Student: The target is actinorhodin polyketide synthase from Actinomycetes, possibly a single domain of it: MSEQQFTRSDLTRILLEGAGAEEGVDLNGDILDADFEELGYESLALLETGGRIEREYGISLDDTALTDVHTPRQLIELVNGQLLAAA

The starting nanobody is: QVQLVESGGGLVQPGGSLRLSCAASGITLDFKAMGWYRQAPGKQRELVARSVPFVPSYYADSVKGRFTISRDNDKSTVYLQMNSLKPEDTAVYYCNIIQFDIEGSGLDQSWGQGTQVTVSS

The predicted pose of the binder on its target:
Amino acid sequence: MSEQQFTRSDLTRILLEGAGAEEGVDLNGDILDADFEELGYESLALLETGGRIEREYGISLDDTALTDVHTPRQLIELVNGQLLAAA
Amino acid sequence: QVQLVESGGGLVQPGGSLRLSCAASGITLDFKAMGWYRQAPGKQRELVARSVPFVPSYYADSVKGRFTISRDNDKSTVYLQMNSLKPEDTAVYYCNIIQFDIEGSGLDQSWGQGTQVTVSS
């Protein structure tokens, strides 16, 4: 069975559909290791993004896991871990 | 860059215990899926245990209740505690880390060299 994967493009799309992008932030730039707060995404926006991911991919993202996430890379890795475990 | 070094293997009698360690360098373990695989002579490599952050650990049916995977992110180390060992557990045990391709579909796996576990009278 092919594994479904979550990519940077998926995250970028979901961020734009939900909270949008802050002025001056290029989500296609070098952002993977930048702190979400530096990119303009506060805790509430991150929880909303998590909820969108859960619905689209049919996975569970624990609130405690999301509070440990600080960067896009970490979120992408967390989501892919959940997808791997569900397969 | 990423290096995984397994240790703790050896010869043990049936019913005995061993603790395998996998020391990682060149990578942080946070949010990474990590696992133990084994390969006996003439057989395919099989997943024995896997740790995924925020998910209950996975165990193959043949080792459930006897093996426990754990990790210490501060020491960059993953462990496999093996109790009630049987001759059928004889194999080379490999640690791995799964890294997902952030830009595309696919995954990359890093493997150690393996450590031999032999369970014999």

Where do they meet?

Tutor: Mostly on the target's helical residues between T64 and A85, along with Q5, T7, R8 and L32. Numbering is sequential along each chain, with no antibody scheme. All structures and binding changes here are computed predictions, not observations.

Student: What does F54Y with G104E do? I'll write it F54->Y/G104->E.

Tutor: This variant is predicted to bind better, and becomes the parent sequence, the best so far. In CDR2, Y54 keeps the ring's contacts with the target's T64, A65, D68 and L78, and adds a hydrogen bond to D68. E104 in CDR3 only grazes the target's T7, so the hydroxyl is the likelier cause, though neither substitution is isolated.

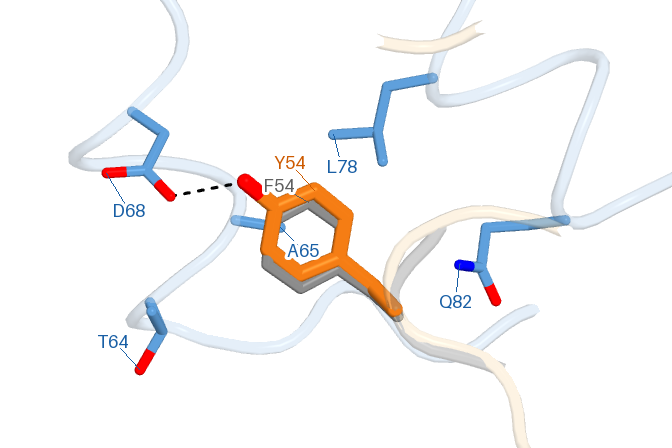
F54->Y beside the target's T64, A65, D68 and L78, with the old side chain gray, the new one orange and target residues blue. In every panel, a dashed line is a polar contact in that particular model; the text goes by what most predictions agree on, which may be fewer bonds.

Student: And Y54->F/D101->P?

Tutor: Predicted binding is worse. The ring stays against the same residues but loses its hydrogen bond to D68, which supports a role for the hydroxyl. Proline also removes a faint contact with the target's Q5 and may constrain CDR3.

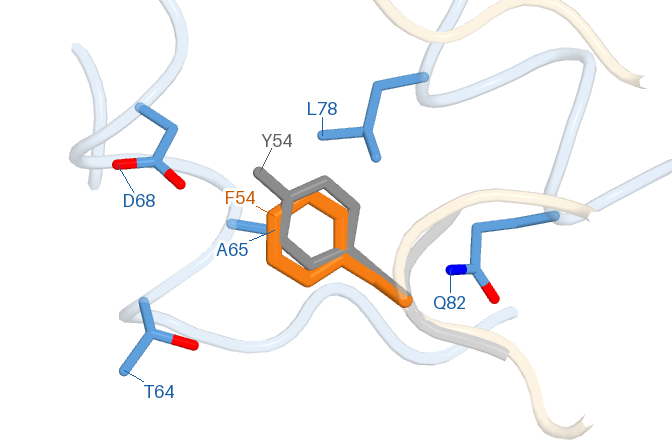
Y54->F near the target's T64, A65, D68 and L78.

Student: What about F31->I/R50->Y/S105->D?

Tutor: It is predicted to bind far worse, and cannot be placed reliably on the target. In the parent sequence, CDR1's F31 rests against the target's D68, V69, Q74 and L78, R50 meets L84, and S105 is peripheral. Losing the broad ring is a plausible cause, but the substitutions cannot be separated.

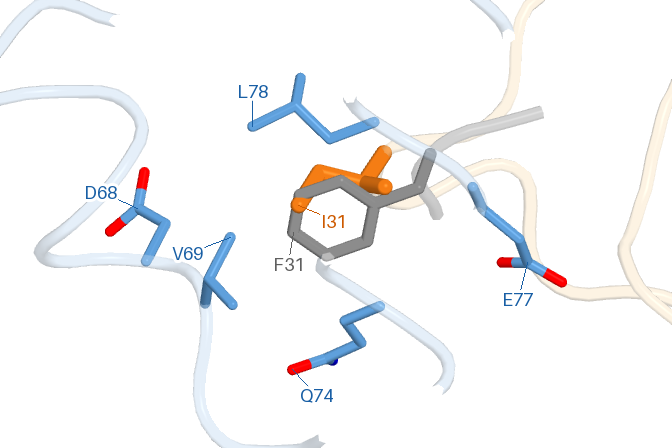
F31->I with the target's D68, V69, Q74, E77 and L78.

Student: F31->D/Y54->V/D101->I?

Tutor: The prediction is far worse binding, again without a trustworthy arrangement of the complex. The rings at 31 and 54 both go, and an aspartate might be repelled by the target's acidic D68 and E77.

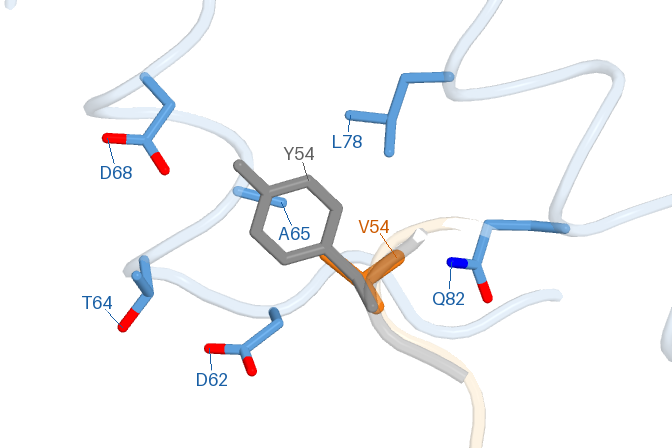
Y54->V laid onto the parent sequence's pose, near the target's T64, A65, D68 and L78.

Student: How does R50->F fare alone?

Tutor: It is predicted to bind worse. Phenylalanine meets the target's L84, as arginine does. The binder's D30 now approaches the like-charged E77, but that also occurs in other variants, so the contacts offer no clear explanation.

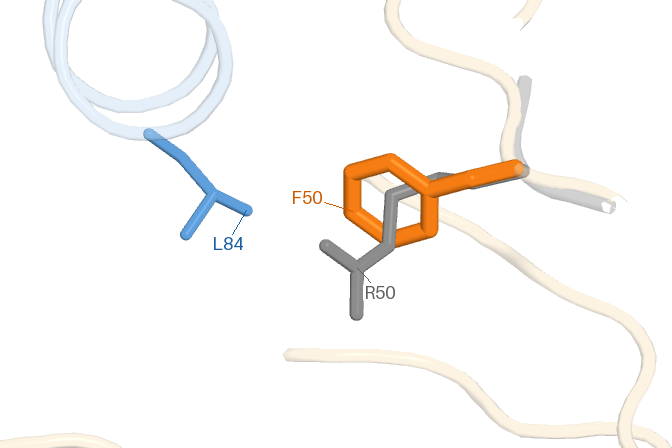
R50->F next to the target's L84.

Student: And P53->H/L107->Y?

Tutor: Binding is expected to be worse. H53 only skims the target's L78 and Q82, while Y107 loses leucine's marginal contact with Q5. Proline may help shape CDR2, but that is an inference.

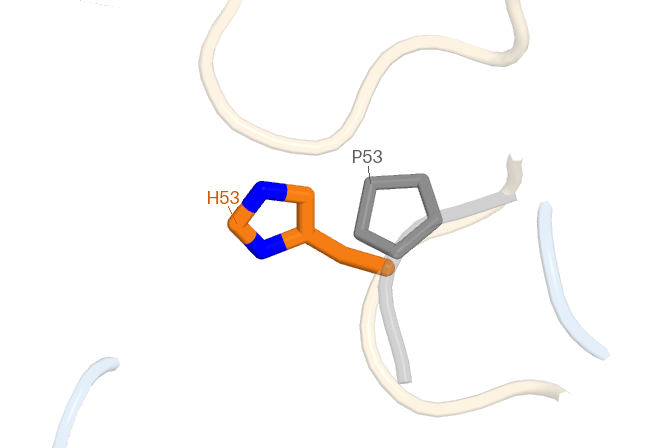
P53->H, with no target residue close enough to be drawn.

Student: What happens with I98->F?

Tutor: Predicted binding is about the same, so I98 stays. The larger CDR3 side chain turns a glancing contact with the target's L84 into real packing, without evident benefit.

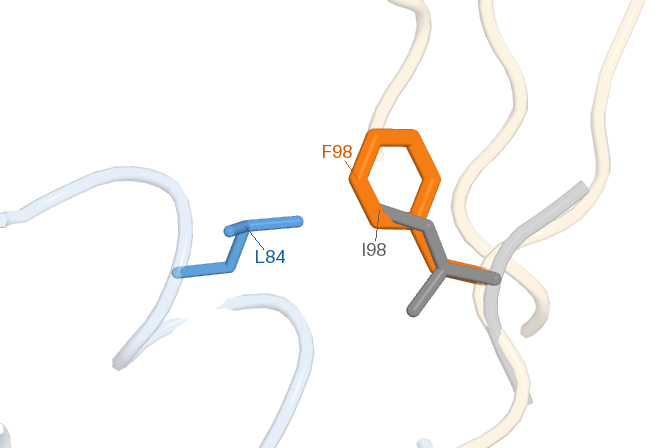
I98->F beside the target's L84.

Student: And A33->P?

Tutor: That is predicted to bind better, and joins the parent sequence. Proline settles against the target's L84, which alanine hardly reaches. Nearby, F31 gains packing and a backbone hydrogen bond with E77, although D30 also nears that acid. Since L84 contact does not help at position 98, proline may work partly by setting CDR1's shape.

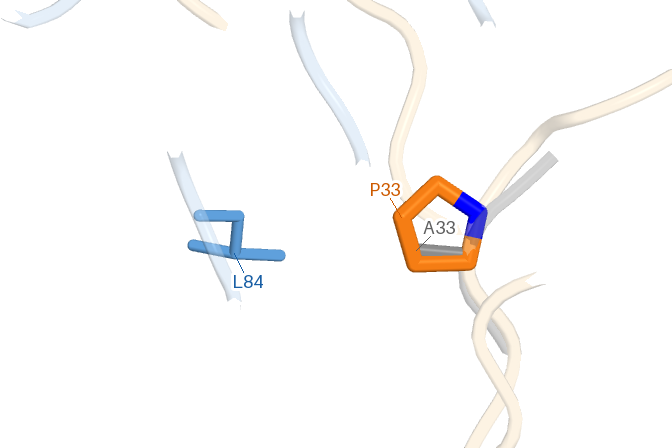
A33->P beside the target's L84.

Student: What of L29->I/I102->V/S105->G?

Tutor: The variant is predicted to bind better, and all three substitutions carry forward. V102 keeps the backbone hydrogen bond to the target's R8 and the hydrophobic contacts with L32 and I76. G105 remains peripheral, and I29 loses a faint contact with E77. The binder's D30 no longer crowds E77, which may help, but F31's backbone bond and R50's packing on L84 also go. No single substitution can take the credit.

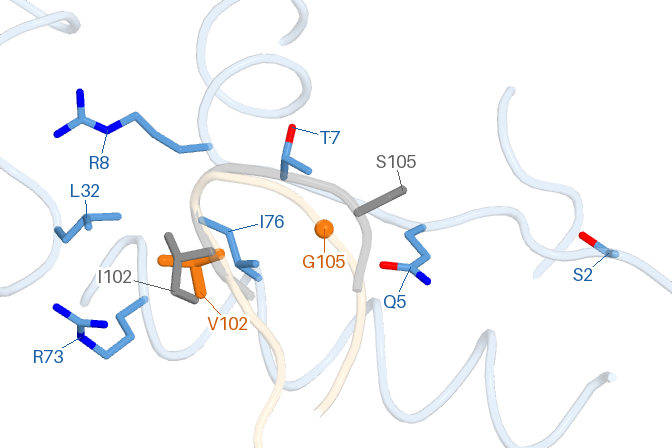
I102->V/S105->G with the target's Q5, T7, R8, L32 and I76.

Student: V52->I/L107->G?

Tutor: There is little change in predicted binding, and the parent sequence stands. Isoleucine extends valine's contact with the target's G81 to L84 and A85. Position 107 makes no lasting contact either way.

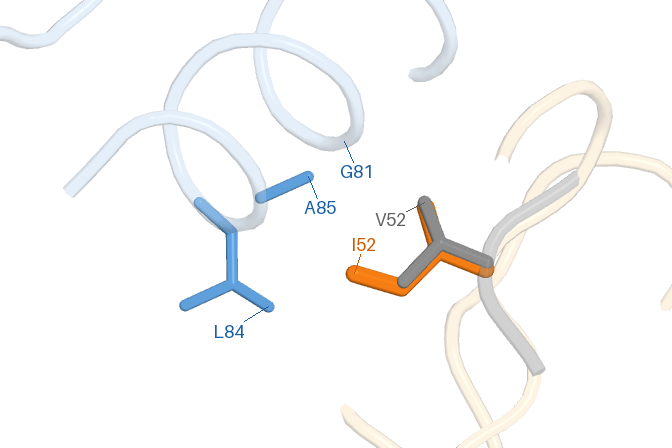
V52->I near the target's G81, L84 and A85.

Student: How about R50->T?

Tutor: It is predicted to bind about equally well, and is not kept. In this parent sequence R50 only brushes the target's L84, and threonine has no stable contact, so the arginine seems dispensable here.

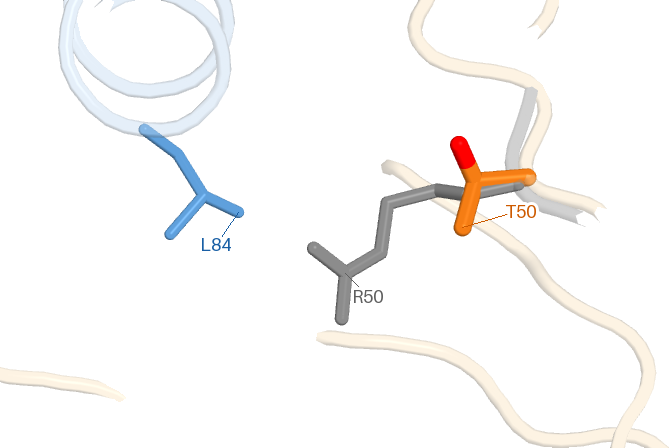
R50->T near the target's L84.

Student: And F31->E/P53->K?

Tutor: Predicted binding is far worse. The ring's packing against the target's D68, V69, Q74 and E77 disappears, leaving a negative charge close to E77. The binder's K32 and Y54 also lose packing, on E77 and T64 respectively. K53 hardly reaches the target, which points toward position 31, though losing proline could contribute.

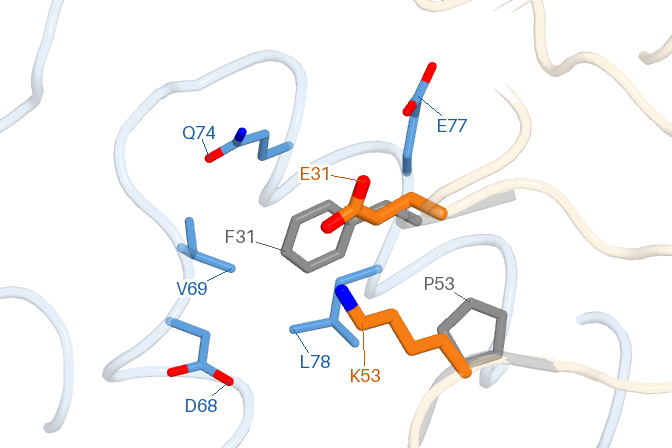
F31->E/P53->K with the target's D68, V69, Q74, E77 and L78.

Student: What does F100->Y/E104->R do?

Tutor: It is predicted to bind worse. The CDR3 ring keeps the target's N80 but trades G81 for Q5 and I76, while R104 loses a light contact with T7. The shifted ring or a new positive charge in the loop that binds R8 could be responsible.

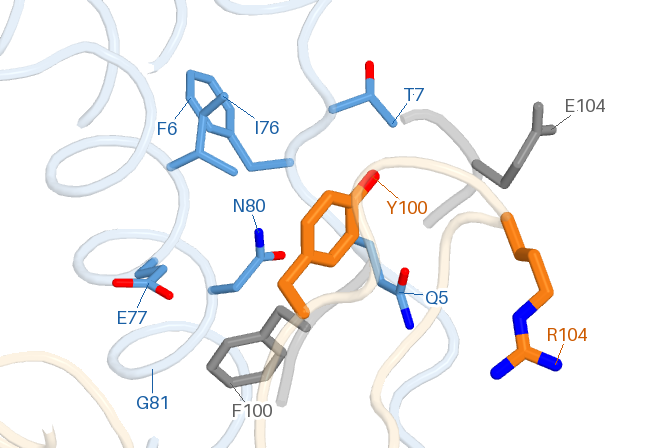
F100->Y/E104->R near the target's Q5, T7, I76, N80 and G81.

Student: K32->Y/R50->S/G105->K?

Tutor: Worse binding is predicted. Y32 touches and hydrogen-bonds to the target's E77, but cannot form lysine's salt bridge, and F31 loses its E77 contact. S50 makes no lasting contact, while K105 leans on Q5. With threonine tolerated at 50, the lost charge pair is a reasonable suspect.

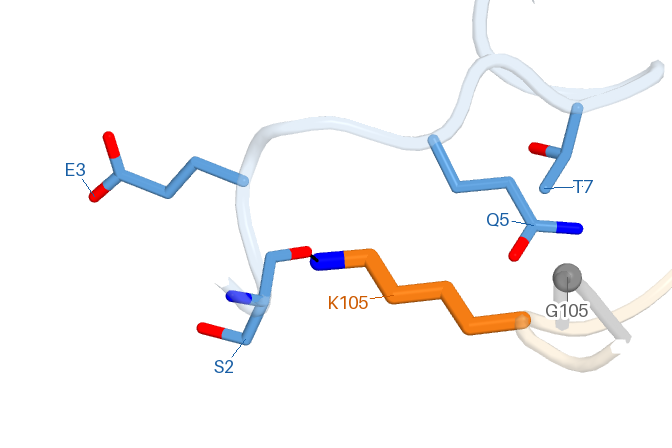
G105->K near the target's S2, E3, Q5 and T7.

Student: And G105->I alone?

Tutor: Predicted binding is essentially unchanged, so glycine stays. Isoleucine lies against the target's Q5, and the backbones of the binder's D101 and E104 gain hydrogen bonds to it. Extra contacts at this edge evidently need not add anything.

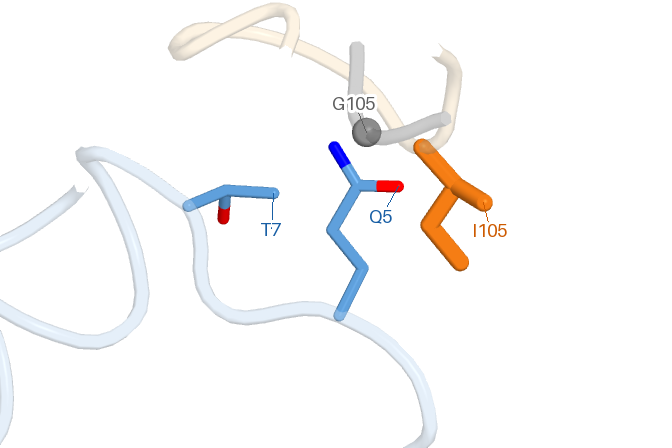
G105->I beside the target's Q5 and T7.

Student: What about F31->N/G106->Y?

Tutor: This is predicted to bind far worse. Asparagine keeps only the target's E77 among the ring's neighbors, and K32 and Y54 again lose packing. Y106 forfeits glycine's backbone hydrogen bond to Q5. Asparagine is neutral, so repulsion cannot explain every loss involving position 31. The missing ring is the common feature.

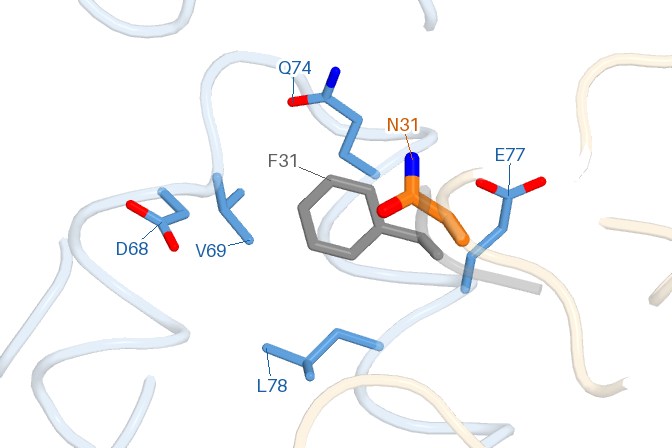
F31->N with the target's D68, V69, Q74, E77 and L78.

Student: And K32->G?

Tutor: It is predicted to bind worse. Both the packing and the salt bridge with the target's E77 vanish. This isolates the lysine's value, though glycine may also loosen CDR1.

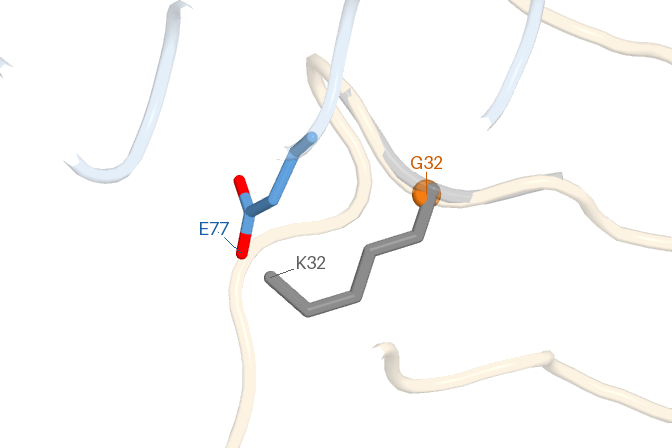
K32->G beside the target's E77.

Student: Which design is best overall?

Tutor: The one carrying L29->I/A33->P/F54->Y/I102->V/G104->E/S105->G. It is predicted to bind far better than the start, with a confidently modelled interface: QVQLVESGGGLVQPGGSLRLSCAASGITIDFKPMGWYRQAPGKQRELVARSVPYVPSYYADSVKGRFTISRDNDKSTVYLQMNSLKPEDTAVYYCNIIQFDVEEGGLDQSWGQGTQVTVSS

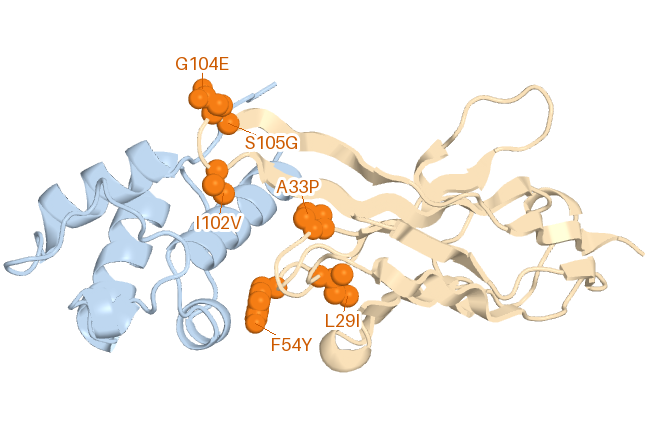
The final complex, with the target pale blue, the binder pale orange and side chains that differ from the start as orange spheres.

Student: So what does this target want from a binder?

Tutor: The predictions favor aromatic rings on either side of its D68: phenylalanine at binder position 31, and tyrosine at 54, able to donate a hydrogen bond. They favor lysine at 32 facing E77, and proline at 33 against L84.

In CDR3, the best design has F100 on the target's N80 and G81, a compact hydrophobic V102 against L32 and I76, E103 paired with R8, and backbone bonds from 102 to R8 and G106 to Q5. These are worth preserving, though none is tested alone.

Above all, the predictions argue against giving up F31: every variant that does so fares far worse, although each carries other substitutions. They also discourage removing K32's charge or putting phenylalanine at 50, and show no clear reward for extra bulk at 52, 98 or 105.